Client: The target is a BLUF domain-containing protein from Sphingomonas.

Target sequence: MQFKSLTYTSLAALDLSDEQLRSVHDDAQSLNGIDGISGLLLFNGTHFLQWIEGPPEAVDDLVERLRRDPRHSAFEIRDERMSDERIFGGWSMKLVRVRSSYHLAHEDVVPQLPAALPDHVRERILGMVEKISEDVEL

Starting minibinder: SPLEGFRRILQQLFFNALLIITRNGKISGENFPEAAEFMERFEEAKTMEELEKLAEESYEMMEILDNGLDEVIEEKRAAQ

Predicted complex (target, then binder):
């Protein structure tokens, strides 16, 4: 049996309420129970990132519904592939919510890293923060 | 709180890296769900010690994301 998986990005509708976000998640979980779709939905306050996997026809039908969903815009498929297995077999759609912050500045990060953190982990985090800041400028 | 501050940094780091890499086509399929699972585990941690251990466990995924960021940056600079 083959599964289709895809990743998309989209921009959440302005003023999306906590109730509407819960509804988005509940709708996704309902589809998983019926259509055999699984994955992860990530939301940071402004953008959705979602991994979707399942039977090809079910995934295609979900994509068409997502394109028409007014709770977001700028829907773009970023990766799409076929696979002999799913990663989240037996799982429903998980929601990971991240508090919004577009500014991840070095001076704000340094004082919040715990002293016990190993040096190589600390250095990796700080190096990545600098790279993320460069992308915003580019 | 210190715990919530560190949690937010880890989640923002992973989310922003994933967003940048995904929008620029530099993510492999299996790495997206693994990275996203760490973000859920960061949310679930109850103590600073648990979160510090998770940050250490996620180091290899940080390296993968960091390499993806490097590819995006190099590509954008070459286009300038």
């Amino acid at each position: 049996m083959q599964f289709k998986s895809l990743t998309y990005t989209s921009l959440a509708a302005l003023d999306l309420s906590d109730e509407q976000l819960r509804s988005v998640h509940d709708d996704a979980q309902s589809l998983n129970g019926i259509d055999g779709i699984s994955g992860l939905l990530l939301f940071n306050g402004t953008h959705f990132l979602q991994w979707i996997e399942g039977p090809p026809e079910a995934v295609d039908d979900l994509v068409e519904r997502l394109r028409r969903d007014p709770r977001h815009s700028a829907f773009e498929i970023r990766d799409e592939r076929m696979s002999d297995e799913r990663i989240f077999g037996g799982w429903s759609m998980k929601l990971v919510r991240v508090r919004s912050s577009y500014h991840l500045a070095h001076e704000d990060v340094v004082p919040q890293l715990p002293a016990a953190l190993p040096d190589h982990v600390r250095e990796r985090i700080l190096g990545m923060v600098e790279k993320i800041s460069e992308d915003v400028e580019l | 709180s210190p715990l919530e501050g560190f949690r937010r940094i880890l989640q923002q780091l992973f989310f922003n890296a994933l967003l940048i890499i995904t929008r620029n086509g530099k993510i492999s399929g299996e790495n997206f769900p693994e990275a996203a699972e760490f973000m859920e585990r960061f949310e679930e941690a109850k103590t600073m010690e648990e979160l510090e251990k998770l940050a250490e466990e996620s180091y290899e995924m940080m390296e993968i994301l960091d390499n993806g960021l490097d590819e995006v940056i190099e590509e954008k600079r070459a286009a300038q």

Consultant: All structures and binding outcomes here are computed, not measured.

Client: The first step mutates the binder from N to D at position 16, which touches target I132. What happens?

Consultant: Predicted binding is stronger, making this the running best. D16 still touches I132, so the contacts don't explain the gain.

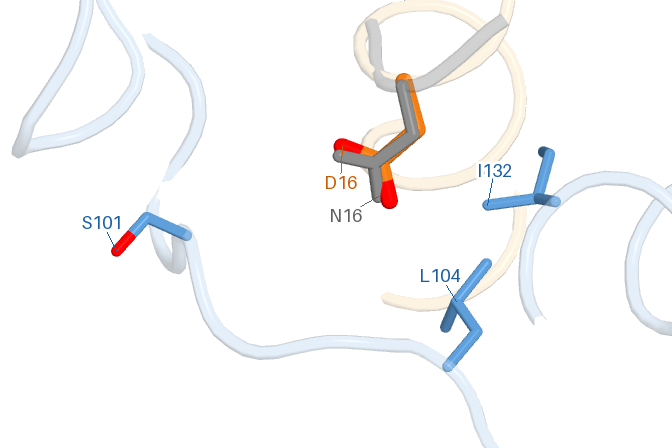
N to D at position 16, with the old side chain gray, the new one orange, and target S101, L104 and I132 blue. The close-ups each come from a single predicted structure, whose polar contacts are dashed; the text follows the consensus of the predictions, so the two can differ.

Client: Next come L to E at position 13, D to L at 16 and M to H at 62. L13 and M62 share target I125 and M128, while D16 meets target I132.

Consultant: This is far inferior by the score, and the binder cannot be placed reliably. Burying a charge at 13 is a plausible cause, though no mutation is isolated.

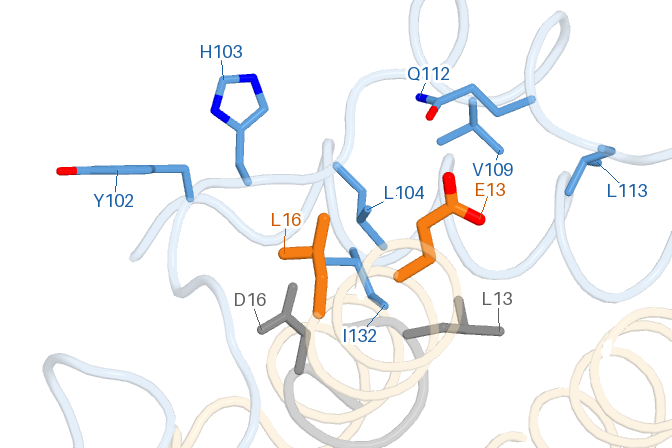
L to E at position 13 and D to L at 16, overlaid on the earlier pose near target L104 and I132.

Client: What about E to R at position 43, in helix 2? E43 forms a salt bridge with target R99.

Consultant: Predicted binding is much weaker, with no dependable binding arrangement. Arginine probably turns attraction to R99 into repulsion.

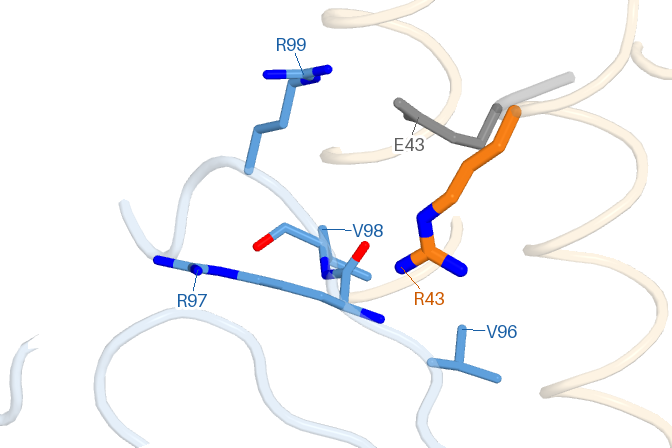
E to R at position 43, overlaid on the earlier pose near target R99.

Client: And F to W at position 6, L to I at 18 and R to Y at 23? In helix 1, F6 lies against target L113, P114 and L117, L18 grazes target L42 and L49, and R23 has a backbone hydrogen bond with target R78.

Consultant: The design is predicted to bind more weakly. W6 adds target I125, I18 meets target L49, and Y23 adds target T9 and L138. However, the bonds to target Y102 and R99 disappear, so the larger rings may shift the binder.

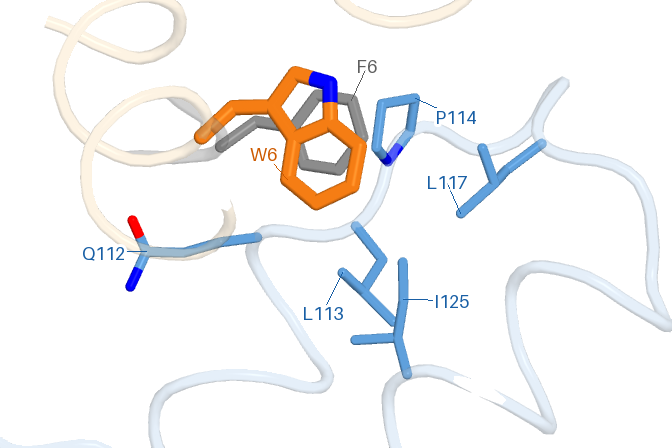
F to W at position 6, beside target L113, P114, L117 and I125.

Client: Take L to I at position 10, F to W at 15 and F to D at 32. L10 skims target I125, F15 sits among target L42, F43, H47 and V98, and F32 covers target strand residues including L40, L42, L49 and W51.

Consultant: That combination is far inferior by the score. I10 has no lasting contact, W15 trades V98 for target F48 and L49, and D32 keeps only W51, with a hydrogen bond. Aspartate probably suits this hydrophobic patch poorly, though the other mutations may contribute.

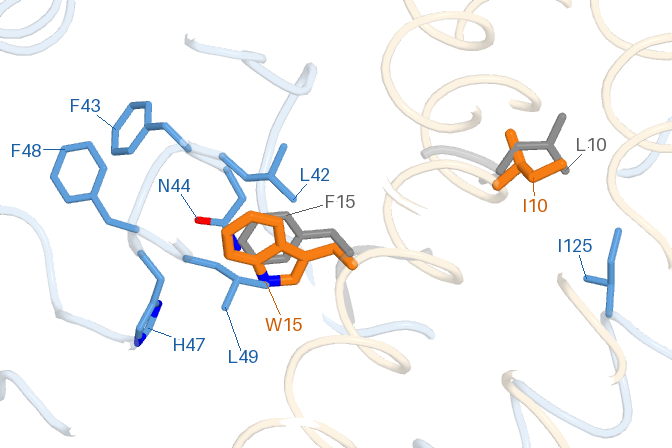
F to W at position 15 and L to I at 10, with target L42, F43, H47 and I125.

Client: How about F to M at position 15, I to N at 27 and D to W at 70? F15 occupies that site by target H47, loop residue I27 brushes target R81, and D70 pairs with target K131.

Consultant: Predicted binding is weaker. M15 loses H47, N27 only brushes target R78, and W70 touches K131 without a salt bridge. Losing either the ring or the charge could be responsible.

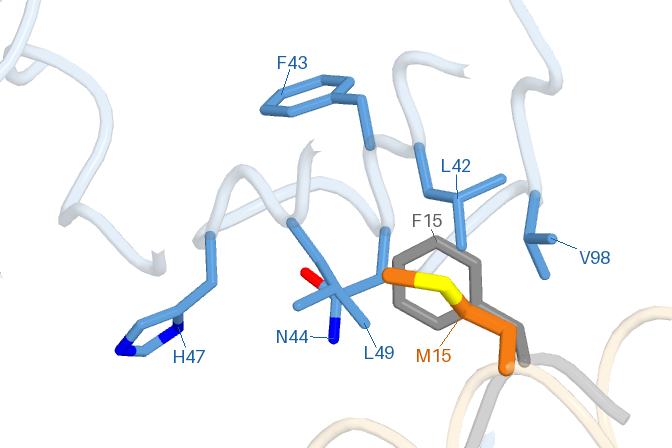
F to M at position 15, among target L42, F43, H47 and V98.

Client: What does Q to L at position 12 do? Q12 touches target S100 and L104 and hydrogen-bonds to the backbone of target Y102.

Consultant: It is predicted to bind much more weakly. Leucine adds target V98, but its side chain cannot hydrogen-bond, and the bond to target R78 also goes. This target loop seems to need a polar partner.

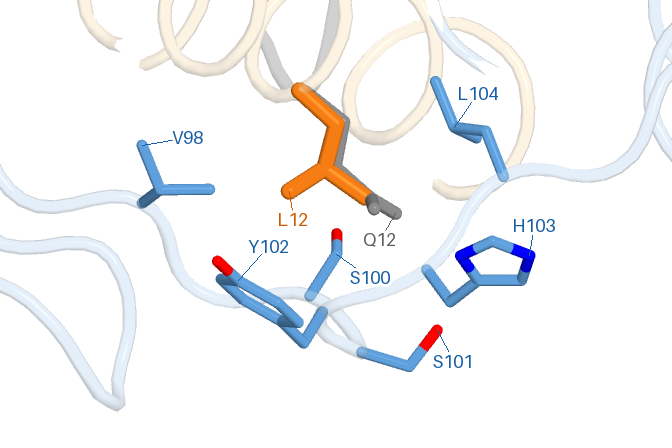
Q to L at position 12, near target V98, S100, Y102 and L104.

Client: Now R to Q at position 23, F to M at 32 and P to M at 33. R23 contacts target R78, F32 covers the hydrophobic strand patch, and P33 meets target L40, I87 and F88.

Consultant: The result is superior by the score, and all three join the running best. Q23 keeps the backbone bond, M32 retains target L40, L42, L49 and W51, and M33 retains I87 and F88. Flexible methionines may fit better, or removing a positive charge beside R78 may help.

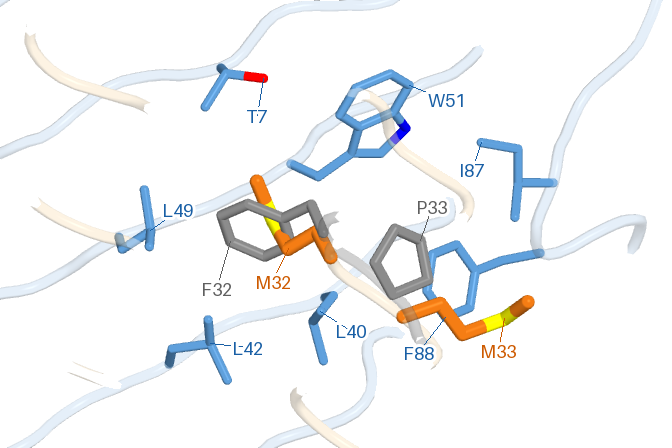
F to M at position 32 and P to M at 33, against target L42, W51, I87 and F88.

Client: Consider E to M at position 40, M to V at 62 and D to W at 66. E40 pairs with target K94, D66 with target R124 and K131, and M62 contacts target V121, R124, I125 and M128.

Consultant: Weaker binding is predicted. Those salt bridges vanish, M40 moves to target F88 and W91, and V62 loses V121 and I125. W66 lies along the target helix, but the new contacts apparently cannot compensate.

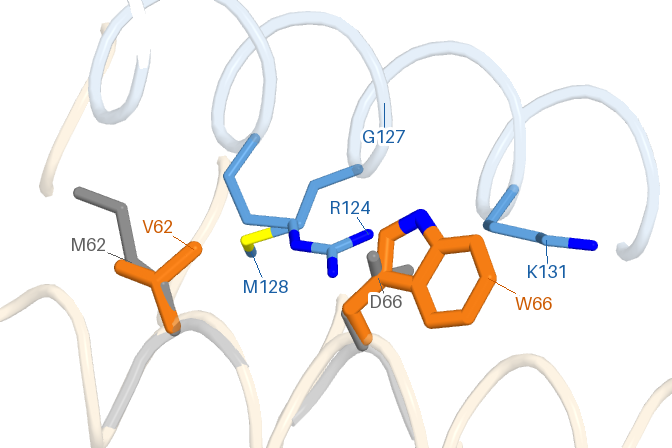
D to W at position 66 and M to V at 62, near target R124, M128 and K131, with the old binder overlaid on the new pose.

Client: What of L to M at position 18, T to L at 22 and M to V at 33? L18 grazes target L42 and L49, T22 meets target T7, L49 and R78, and M33 touches target I87 and F88.

Consultant: By the score, this is inferior. M18 stays marginal, L22 loses T7, V33 adds target W51, and binder Q12 loses its hydrogen bond. Leucine may be too bulky at 22, but its effect isn't separable.

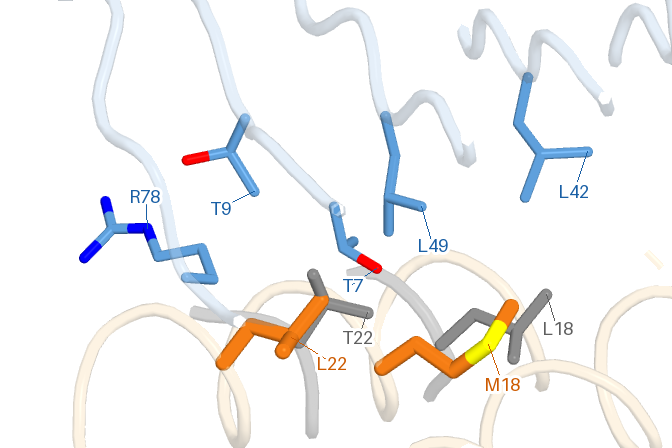
T to L at position 22 and L to M at 18, near target T7, L49 and R78.

Client: Then R to A at position 8, T to A at 22 and Y to D at 59? R8 is near target R99, T22 touches target T7, L49 and R78, and Y59 contacts target H120 and V121 and hydrogen-bonds to target R124.

Consultant: This is predicted to bind more tightly and becomes the running best. A8 skims target S100, A22 keeps only L49, and D59 forms a salt bridge with R124. Less repulsion at R99 and better charge pairing may outweigh the lost contacts.

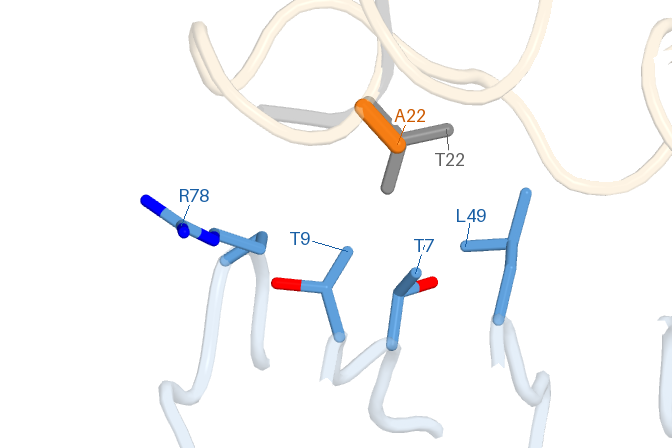
T to A at position 22, beside target T7, L49 and R78.

Client: How does L to E at position 69 fare? In helix 3, L69 rests against target M128, K131 and I132.

Consultant: Predicted binding is far weaker. E69 makes no persistent contact despite the nearby lysine, and helix 1 contacts rearrange. Leucine probably provides a hydrophobic anchor.

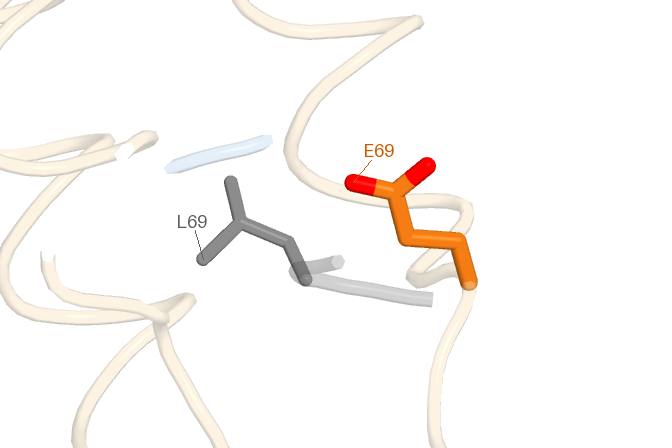
L to E at position 69, with the old binder overlaid on the new pose and no target residue close enough to draw.

Client: And I to V at position 27, which now touches target T7?

Consultant: It is about level by the score, so the running best stays. Valine still reaches T7, suggesting the extra carbon matters little.

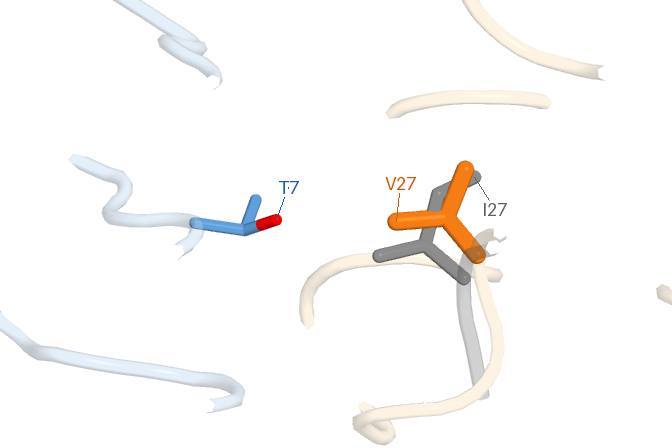
I to V at position 27, beside target T7.

Client: Next are Q to I at position 12, F to L at 15 and S to K at 28. Q12 now hydrogen-bonds to target S100, F15's neighbors include target F43 and H47, and S28 brushes target W51.

Consultant: Together they are inferior by the score. I12 lacks the hydrogen bond, L15 loses F43 and H47, and K28 remains peripheral. This fits the earlier apparent preferences for Q12 and F15.

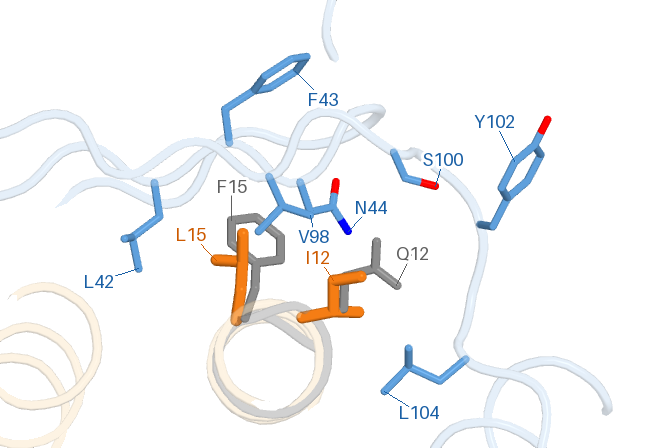
F to L at position 15 and Q to I at 12, near target F43, V98 and S100.

Client: What about K to Q at position 76? K76 pairs with target D135 and touches target L138.

Consultant: Predicted binding is essentially unchanged, and K76 is kept. Q76 hydrogen-bonds to the backbone of target E137, perhaps offsetting the lost salt bridge.

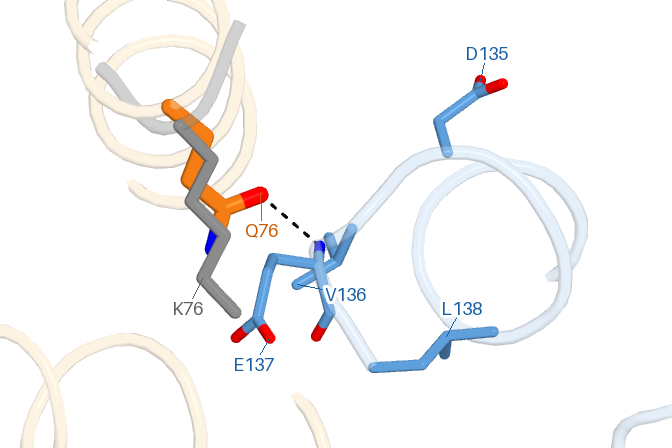
K to Q at position 76, near target D135, E137 and L138.

Client: And D to S at position 16, against target I132?

Consultant: The two are comparable by the score, so D16 stays. Serine also touches I132, which suggests negative charge isn't essential here.

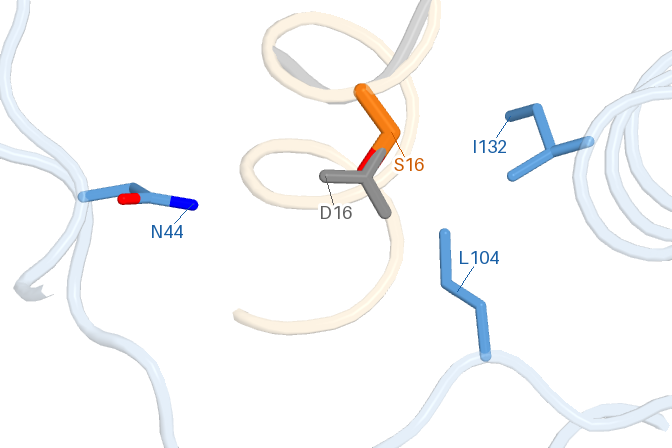
D to S at position 16, near target N44, L104 and I132.

Client: Which design is best overall?

Consultant: The one carrying A8, D16, A22, Q23, M32, M33 and D59, which is predicted to bind much more tightly than the start: SPLEGFRAILQQLFFDALLIIAQNGKISGENMMEAAEFMERFEEAKTMEELEKLAEESDEMMEILDNGLDEVIEEKRAAQ

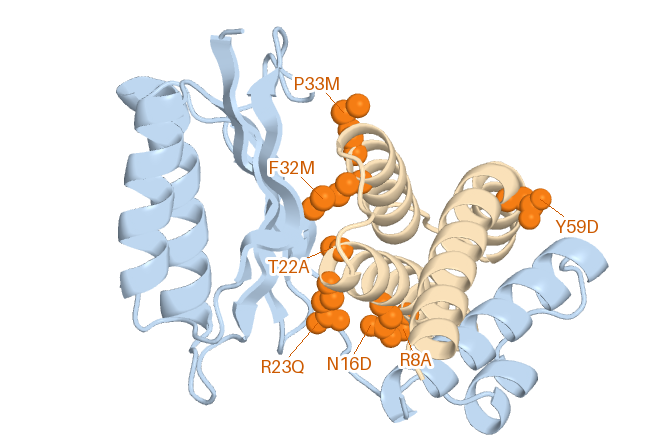
The final complex, with the target pale blue, the binder pale orange and the mutated side chains as orange spheres.

Client: What does this target want from a binder?

Consultant: The predictions favor hydrophobic side chains over two areas: binder F15, M32 and M33 on the target's strands and neighboring loops, and binder L13, M62 and L69 along the target helix bearing I125, M128 and I132. They also favor a hydrogen-bonding glutamine at 12, and acidic residues at 40, 43, 59, 66 and 70 facing target K94, R99, R124 and K131. Binder positions 16, 27 and 76 tolerate some variation.

The clearest things to avoid are leucine at 12, positive charge at 43 and negative charge at 69. Combined mutations also argue, less directly, against acids at 13 or 32, bulk at 22, and replacing F15.